Interviewer: What chemical problem does this site pose?

Designer: The target is a pectinesterase catalytic domain-containing protein from lamiids. Its surface here mixes strand and loop, so a binder has to satisfy exposed backbone and hydroxyl groups while fitting among aromatic and charged side chains. All structures and outcomes here are computed, not measured.

Interviewer: The target sequence is MQRQFFRDCEIYGTIDFICGDATAVFQNCLIEARTPMAKQYNTITAQHREAEDVESGIVLQNCTIKATHDLEKLNNVTTYLGRPWGIFSRTVIMESYIDTLIDPRGWVEWIESTNKSAVSRRPYYLEYKNRGPGAVTKGRVTWASVTTDPNIASNFTVRQFIKGGEWIPANIPRYLDLS

The starting binder, a nanobody numbered sequentially along its chain, is QVQLQESGGGLVQAGGSLRLSCAASERTSSFNTIGWFRQGPGKEREFAAAIYTYVNITYYADSVKGRFTISRDNDKNTVYLQMNSLKPDDTAVYYCAASTSNNIDLYYNPGAYDYWGQGTQVTVSS

This is the structural model for those sequences.
Amino acid sequence: MQRQFFRDCEIYGTIDFICGDATAVFQNCLIEARTPMAKQYNTITAQHREAEDVESGIVLQNCTIKATHDLEKLNNVTTYLGRPWGIFSRTVIMESYIDTLIDPRGWVEWIESTNKSAVSRRPYYLEYKNRGPGAVTKGRVTWASVTTDPNIASNFTVRQFIKGGEWIPANIPRYLDLS
Amino acid sequence: QVQLQESGGGLVQAGGSLRLSCAASERTSSFNTIGWFRQGPGKEREFAAAIYTYVNITYYADSVKGRFTISRDNDKNTVYLQMNSLKPDDTAVYYCAASTSNNIDLYYNPGAYDYWGQGTQVTVSS
Repeated sequence: MQRQFFRDCEIYGTIDFICGDATAVFQNCLIEARTPMAKQYNTITAQHREAEDVESGIVLQNCTIKATHDLEKLNNVTTYLGRPWGIFSRTVIMESYIDTLIDPRGWVEWIESTNKSAVSRRPYYLEYKNRGPGAVTKGRVTWASVTTDPNIASNFTVRQFIKGGEWIPANIPRYLDLS
Repeated sequence: QVQLQESGGGLVQAGGSLRLSCAASERTSSFNTIGWFRQGPGKEREFAAAIYTYVNITYYADSVKGRFTISRDNDKNTVYLQMNSLKPDDTAVYYCAASTSNNIDLYYNPGAYDYWGQGTQVTVSS
């Protein structure tokens, strides 16, 4: 298990462009979805946690999630916050600005094969105190969670989730806790 | 079909203790929230306690805080309500409920719960 901290980064892509099985916090990052190829849709995250006892996950805290200018002009491209690459995929988005690009469902299922048993996946998706037109949670899929309870969200801070107070160099700005 | 079955109710003197159990037909981690509600004579069903299963965050009504403790045993598909320092006002039918609602903030609201047990009577004598 690898602990990672990303601060003040700009991250661009279309499909699964923030992905993997690290224990990672992205803080104060610009996350910008681009126009995908024809007939594709965007997925920002694809976290690969495969077992319930693995501590990995992706946390976006105080990030800005928006579309590039070209994508913003399109009305036939769907963008999702993520999809569960791992059976126990874990992604938390908190205290972030989410622009209009995000489909009201928020998250999309991982499609493998129509011949396999449908859905053995048990992702954990949590949204906490996000803002912006894409942060409206009325239409979210039932298997994604929303809350305003800081006692839940505090489990996913730099201090708690990646133990960042112990190892992040002093010259790297950080918020250890919730705002 | 999800089934919830309460047990452990009964008659107890004021100041006493009871432990209620709620056995679920599925793992307790299959639900976002599991809660206990109670309905006293002539009253509406009211919130007592709930547990958010992912990180075991617990919630209590003010009237029971400090006296009741909710916990769960995922291996036994069971949620418990330990009730200490019982008062006559705690006399009620106690219901276990489970929610798949994605809005965790609604833990206190009976309308957010999809599945309900049949209830178990707790009577606290003065």

How do they meet?

Designer: In the model, the binder's CDR3 runs along the target strand around Val146, while CDR2 reaches target Tyr124, Asp149 and Ile152. Each variant is compared with the best design so far, the incumbent.

Interviewer: What would you expect from R27E + N32A + Y59F?

Designer: Expect much weaker binding, with no reliable pose. In CDR1, binder Arg27 lies near the like-charged target Arg122, so reversing its charge looks reasonable, and Asn32 only grazes target Ser145. But phenylalanine at 59, in CDR2, lacks the hydroxyl for hydrogen bonding to target Asp149, a possible cost.

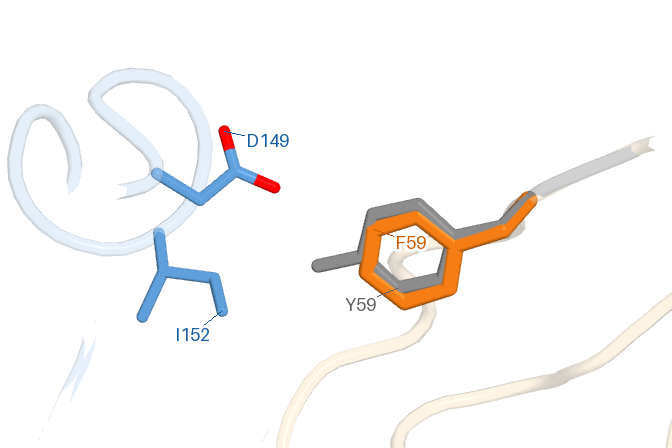
Y59F on the earlier pose near target Asp149 and Ile152, with the old side chain gray, the new orange and target residues blue. These views use one predicted model apiece and draw its polar contacts as dashes; the text counts only contacts that most of the models share.

Interviewer: Does N32D + V55F + Y59H + N103L cost us anything?

Designer: Yes, predicted binding falls sharply and the placement becomes uncertain. Binder Val55 rests against target Asn155, and Asn103 against target Val146. Phenylalanine may crowd the first contact, and histidine at 59 may fall short of target Asp149.

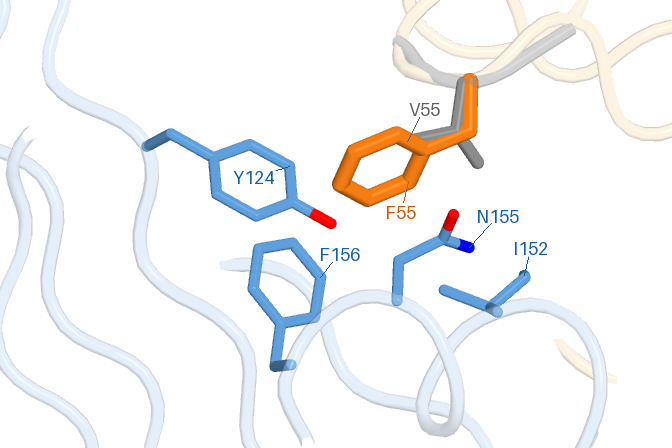
V55F on the earlier pose, near target Tyr124, Asn155 and Phe156.

Interviewer: Would ordering Y54F + Y59R give me a better binder?

Designer: No, a far worse one is predicted, without a dependable pose. Binder Tyr54 hydrogen bonds to target Arg49 and Arg90, which phenylalanine cannot do. Arginine at 59 could in principle pair with target Asp149, but that prospect does not rescue the variant.

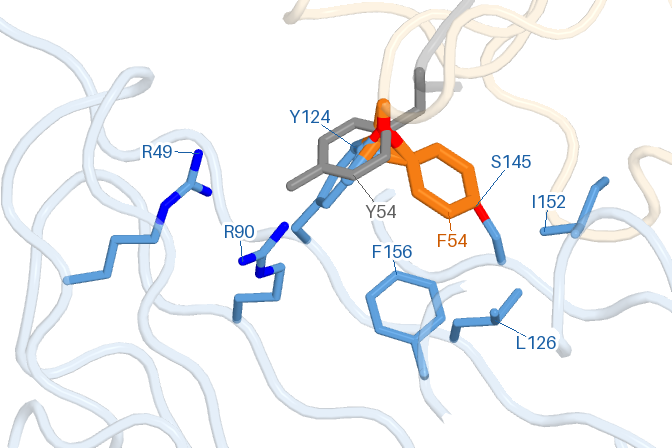
Y54F near target Arg49, Arg90 and Tyr124.

Interviewer: Tell me whether I57L + Y59R + N102D + D105E improves affinity.

Designer: No, predicted affinity drops steeply and no pose is convincing. Binder Asn102 hydrogen bonds to the backbone of target Val141, and Asp105 to target Thr147 and Thr148. Aspartate at 102 loses a donor, while glutamate at 105 may overreach. Binder Ile57, against target Asn151 and Ile152, also changes shape.

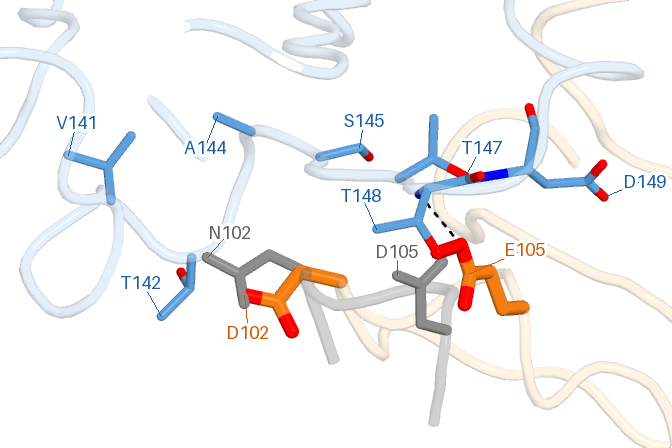
N102D and D105E near target Val141, Thr147 and Thr148.

Interviewer: Is Y52D + Y59S + I104A a downgrade from the incumbent?

Designer: Yes, a large predicted downgrade, with no settled pose. Binder Tyr52 lies against target Tyr124 and Ile152, and Ile104 against target Ser145, Thr147 and Ile152. Shrinking both, along with Tyr59, probably strips away too much packing surface.

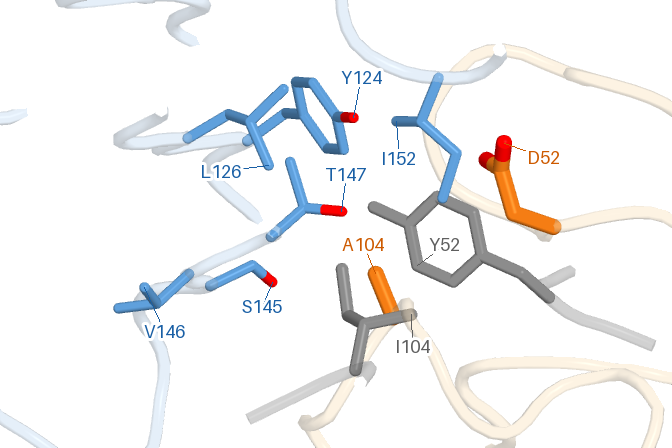
I104A and Y52D near target Tyr124, Thr147 and Ile152.

Interviewer: Rate Y52M + D105Q: helps, hurts, or neutral?

Designer: It hurts badly in the prediction, which cannot place the binder reliably. Methionine cannot reproduce binder Tyr52's hydrogen bond to target Tyr124, and glutamine is longer than Asp105 and uncharged. Binder Tyr59 is intact here, so its replacement cannot explain every loss.

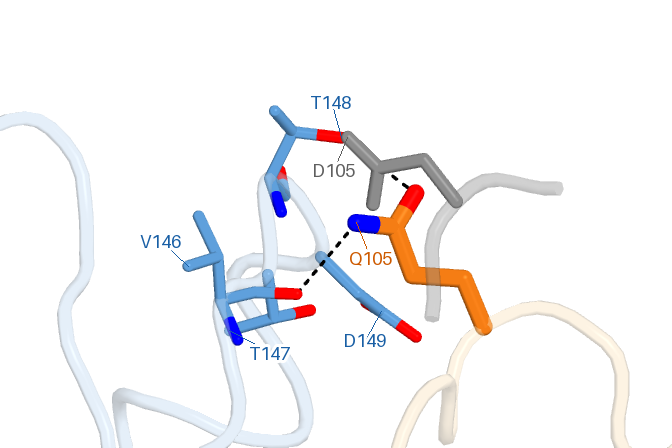
D105Q near target Thr147 and Thr148.

Interviewer: What should I expect from Y54F + Y59F + N102S?

Designer: Expect far weaker binding and an unresolved pose. Both binder tyrosines lose their hydroxyls, and serine may be too short to reach target Val141 as Asn102 does. Conservative-looking changes can remove exactly the atoms that make hydrogen bonds.

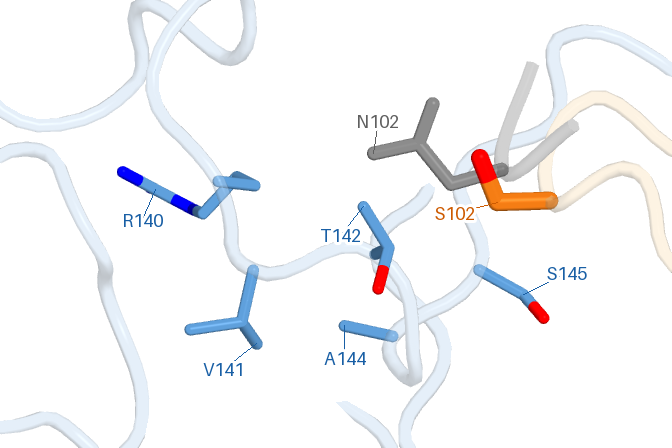
N102S near target Arg140, Val141 and Ala144.

Interviewer: Do we lose binding with Y52R + Y59F + D105T?

Designer: Yes, a great deal in the model, and no trustworthy pose emerges. Arginine replaces a packed binder ring with a flexible charge, position 59 loses its hydroxyl, and threonine lacks the carboxylate that engages target Thr147 and Thr148. Any of these could be responsible.

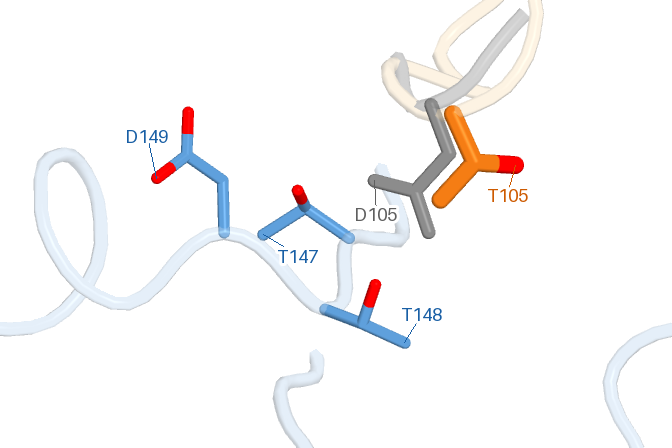
D105T on the earlier pose, near target Thr147 and Thr148.

Interviewer: Would Y52N + Y108P be a better binder to order?

Designer: Yes, a much better one by prediction, and it becomes the incumbent. The pose shifts. Binder Asn52 just brushes target Ser145, and binder Tyr54, Val55 and Ile57 leave target Tyr124, Asn155 and Asn151, respectively. Binder Asn32 now hydrogen bonds to target Ser145 and the backbone of target Thr142 and Ala144.

Position 108, in the binder's CDR3, has no lasting target contact before or after. Removing the ring at 52 may permit the new seating, or proline may shape the loop, but the two are never separated.

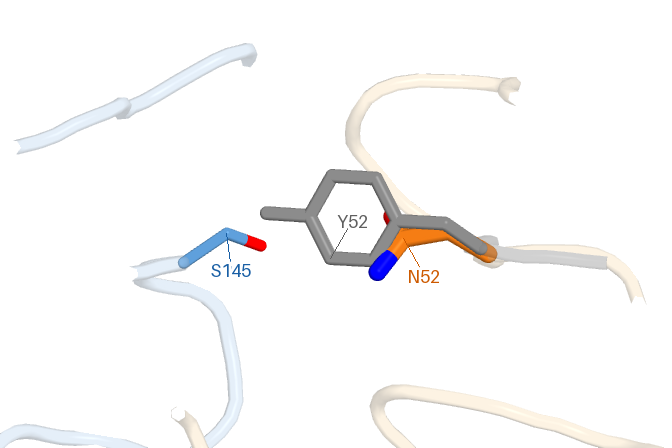
Y52N near target Ser145, with the old binder laid onto the new pose.

Interviewer: Does N52L + N56M + T100K + D105S improve affinity?

Designer: No, computed affinity plunges and the pose is undetermined. Methionine gives up binder Asn56's hydrogen bond to target Glu52, and serine probably cannot replace Asp105's bonds to the target threonines. Leucine at 52 and lysine at 100 also add bulk beside target Ser145 and Thr142.

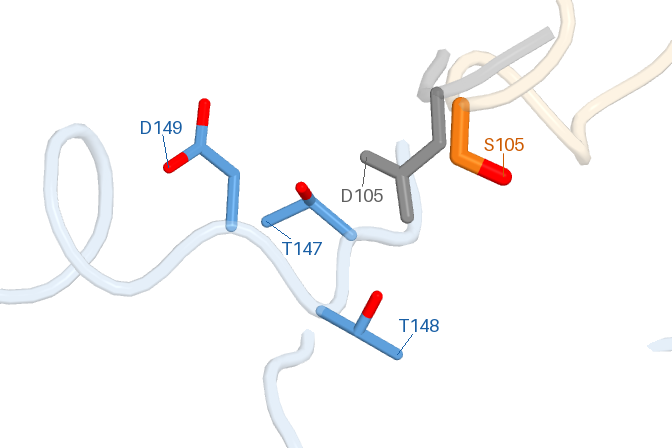
D105S on the earlier pose, near target Thr147 and Thr148.

Interviewer: Should S29G + N32L + V55L + I104Y count as a downgrade?

Designer: Yes, a severe one in the model, with no credible pose. Binder Ser29 has no regular contact to lose, but leucine cannot make Asn32's side-chain hydrogen bonds. Tyrosine at 104 may be too bulky against target Ser145 and Thr147, and leucine at 55 alters a contact with target Tyr124.

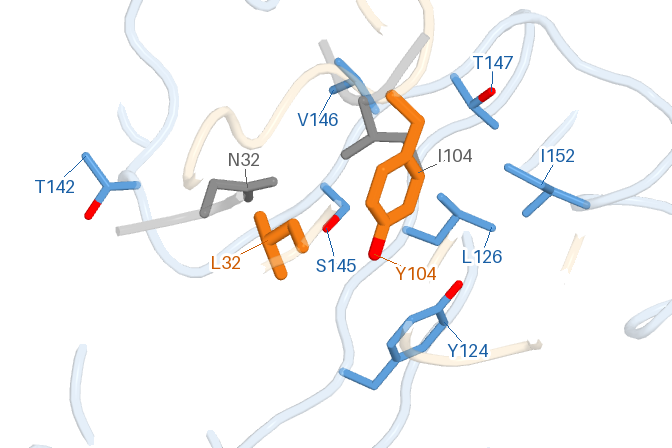
I104Y and N32L near target Thr142, Ser145 and Thr147.

Interviewer: How does S30I + N32L + Y54P + N102Y rate?

Designer: It hurts predicted binding greatly, leaving the placement in doubt. Binder Asn32 and Asn102 both bond to target backbone, which would likely be left short of partners. Proline also removes the ring that, in the incumbent, lies against target Arg122, Pro123 and Trp143.

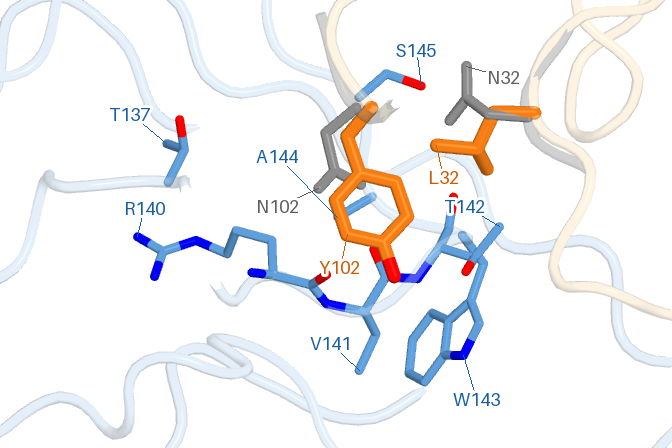
N102Y and N32L on the earlier pose, near target Val141, Thr142 and Ala144.

Interviewer: What would you expect of S29D + N52T + V55L + D105Y?

Designer: Expect much weaker binding, with no clear docking position. Tyrosine puts a large ring where binder Asp105's compact carboxylate meets target Thr147 and Thr148. Every replacement of Asp105 so far accompanies a large loss, though always alongside other changes.

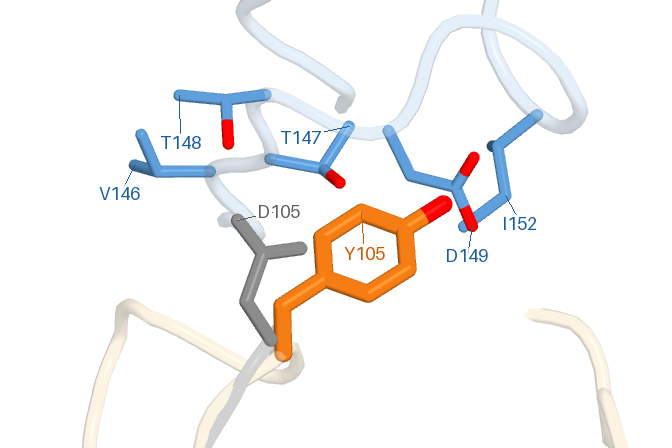
D105Y on the earlier pose, near target Thr147 and Thr148.

Interviewer: Is there a cost to R27P + S29M + N52Q + Y54E?

Designer: Yes, a heavy predicted cost, and the pose moves. Binder Glu54 forms salt bridges with target Arg49 and Arg90, Met29 meets target Glu52, Gln52 meets target Ile152, and Pro27 has no stable contact. Binder Val55 and Tyr59 return to their starting partners, while Asn32 loses its bonds to the target backbone. The new salt bridges apparently do not repay what the move gives up.

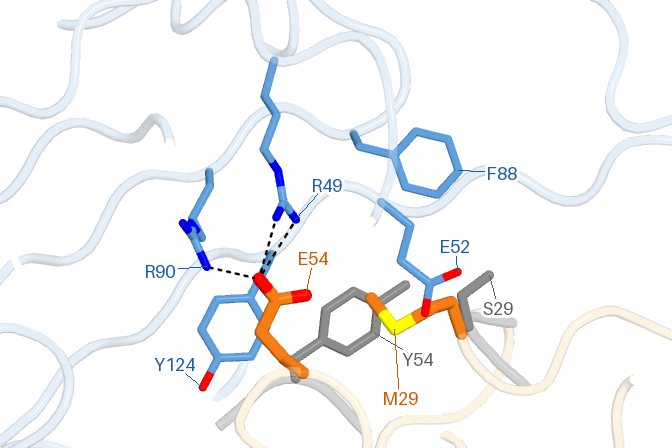
Y54E and S29M near target Arg49, Glu52 and Arg90, with the old binder laid onto the new pose.

Interviewer: Would ordering S29K + S30T + Y54W get me a better binder?

Designer: Yes, a better one is predicted, and it takes over as incumbent. Binder Trp54 meets the same target Arg122, Pro123 and Trp143 as tyrosine, perhaps covering them more fully. The backbones of binder Lys29 and Thr53 gain hydrogen bonds to target Thr142 and Arg122, respectively. Binder Thr30, like serine, only skims target Thr142.

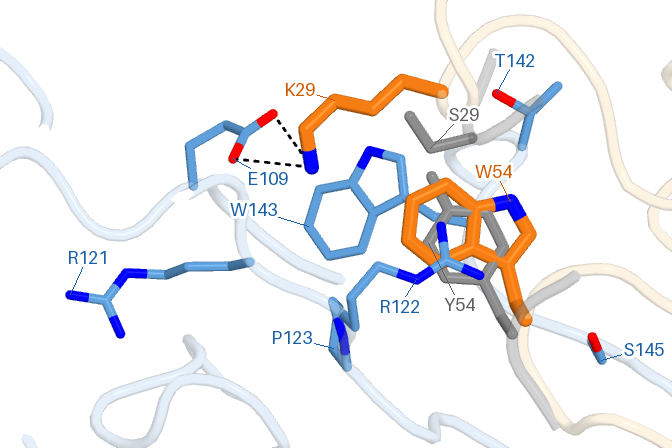
Y54W and S29K near target Arg122, Pro123, Thr142 and Trp143.

Interviewer: Could you tell me whether T53L + V55I + N56D + N109E improves affinity?

Designer: Yes, predicted affinity improves, making this the incumbent. Binder Leu53 keeps the backbone bond to target Arg122, and Ile55 stays against target Tyr124 but leaves Ser145. Binder Asp56 trades a hydrogen bond to target Glu52 for a like-charge approach, and binder Glu109 has no persistent contact. These contacts do not explain the gain.

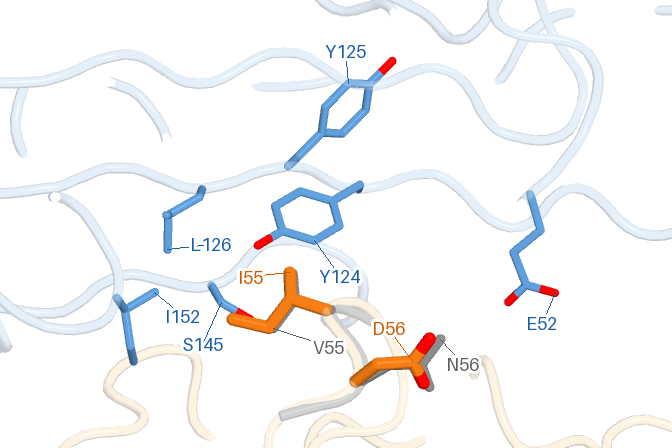
V55I and N56D near target Glu52, Tyr124 and Ser145.

Interviewer: Would T30S + W54Y + I55V be a downgrade?

Designer: Yes, a predicted downgrade, though milder than the other losses. These reversions keep similar contacts, and binder Val55 regains target Ser145, but binder Leu53 loses its backbone bond to target Arg122. That bond first appears with Thr30 and Trp54, so the larger ring may help seat CDR2, although no variant tests it alone.

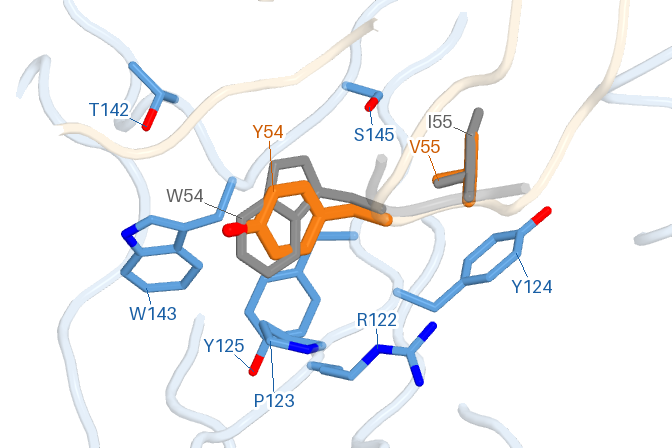
W54Y and I55V near target Arg122, Pro123, Tyr124 and Trp143.

Interviewer: Rate N32R + L53I + D56Y: helps, hurts, or neutral?

Designer: It hurts, by a wide predicted margin, and no pose is secure. Arginine is probably too long for binder Asn32's place against the target backbone, and isoleucine's branching may disturb the backbone at 53. Tyrosine at 56 removes the like charge near target Glu52 without saving the variant.

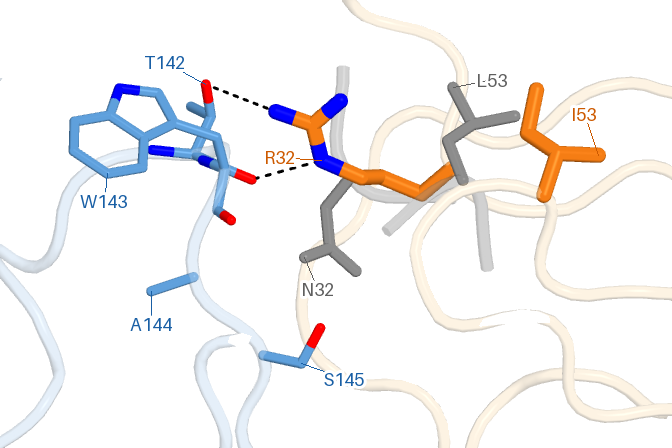
N32R and L53I near target Thr142, Ala144 and Ser145.

Interviewer: Which design is best overall?

Designer: The one carrying S29K + S30T + Y52N + T53L + Y54W + V55I + N56D + Y108P + N109E. It is predicted to bind far better than the start, with a confidently modelled interface.

Its sequence is QVQLQESGGGLVQAGGSLRLSCAASERTKTFNTIGWFRQGPGKEREFAAAINLWIDITYYADSVKGRFTISRDNDKNTVYLQMNSLKPDDTAVYYCAASTSNNIDLYPEPGAYDYWGQGTQVTVSS

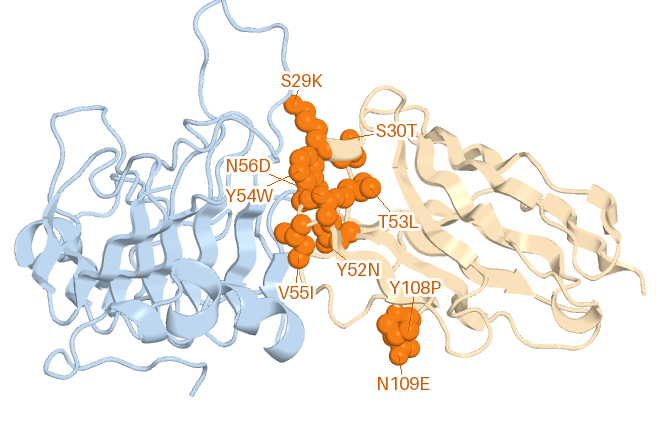
The final complex, with the target pale blue, the binder pale orange and side chains that differ from the start as orange spheres.

Interviewer: What does this target want from a binder?

Designer: The predictions favor compact polar groups along the target stretch from Val141 to Thr148. Binder Asn32 and Asn102 bond to its backbone, Asn32 and Asn52 to Ser145, and Asp105 to Thr147 and Thr148. Binder residues 102 and 104 pair backbone to backbone with target Val146, with Ile104 supplying a medium-sized hydrophobic side chain.

Beside that, they favor a large aromatic at binder position 54 against target Arg122, Pro123 and Trp143, and aliphatic side chains at 55 and 57 against target Tyr124 and Ile152. Binder Lys29 adds a salt bridge to target Glu109. Some like-charge approaches are tolerated, including binder Asp56 near target Glu52.

They argue against replacing binder Asn32, Asn102, Ile104 or Asp105, and against trading this pose for salt bridges to target Arg49 and Arg90. Because every variant combines changes, these preferences are inferences about each position.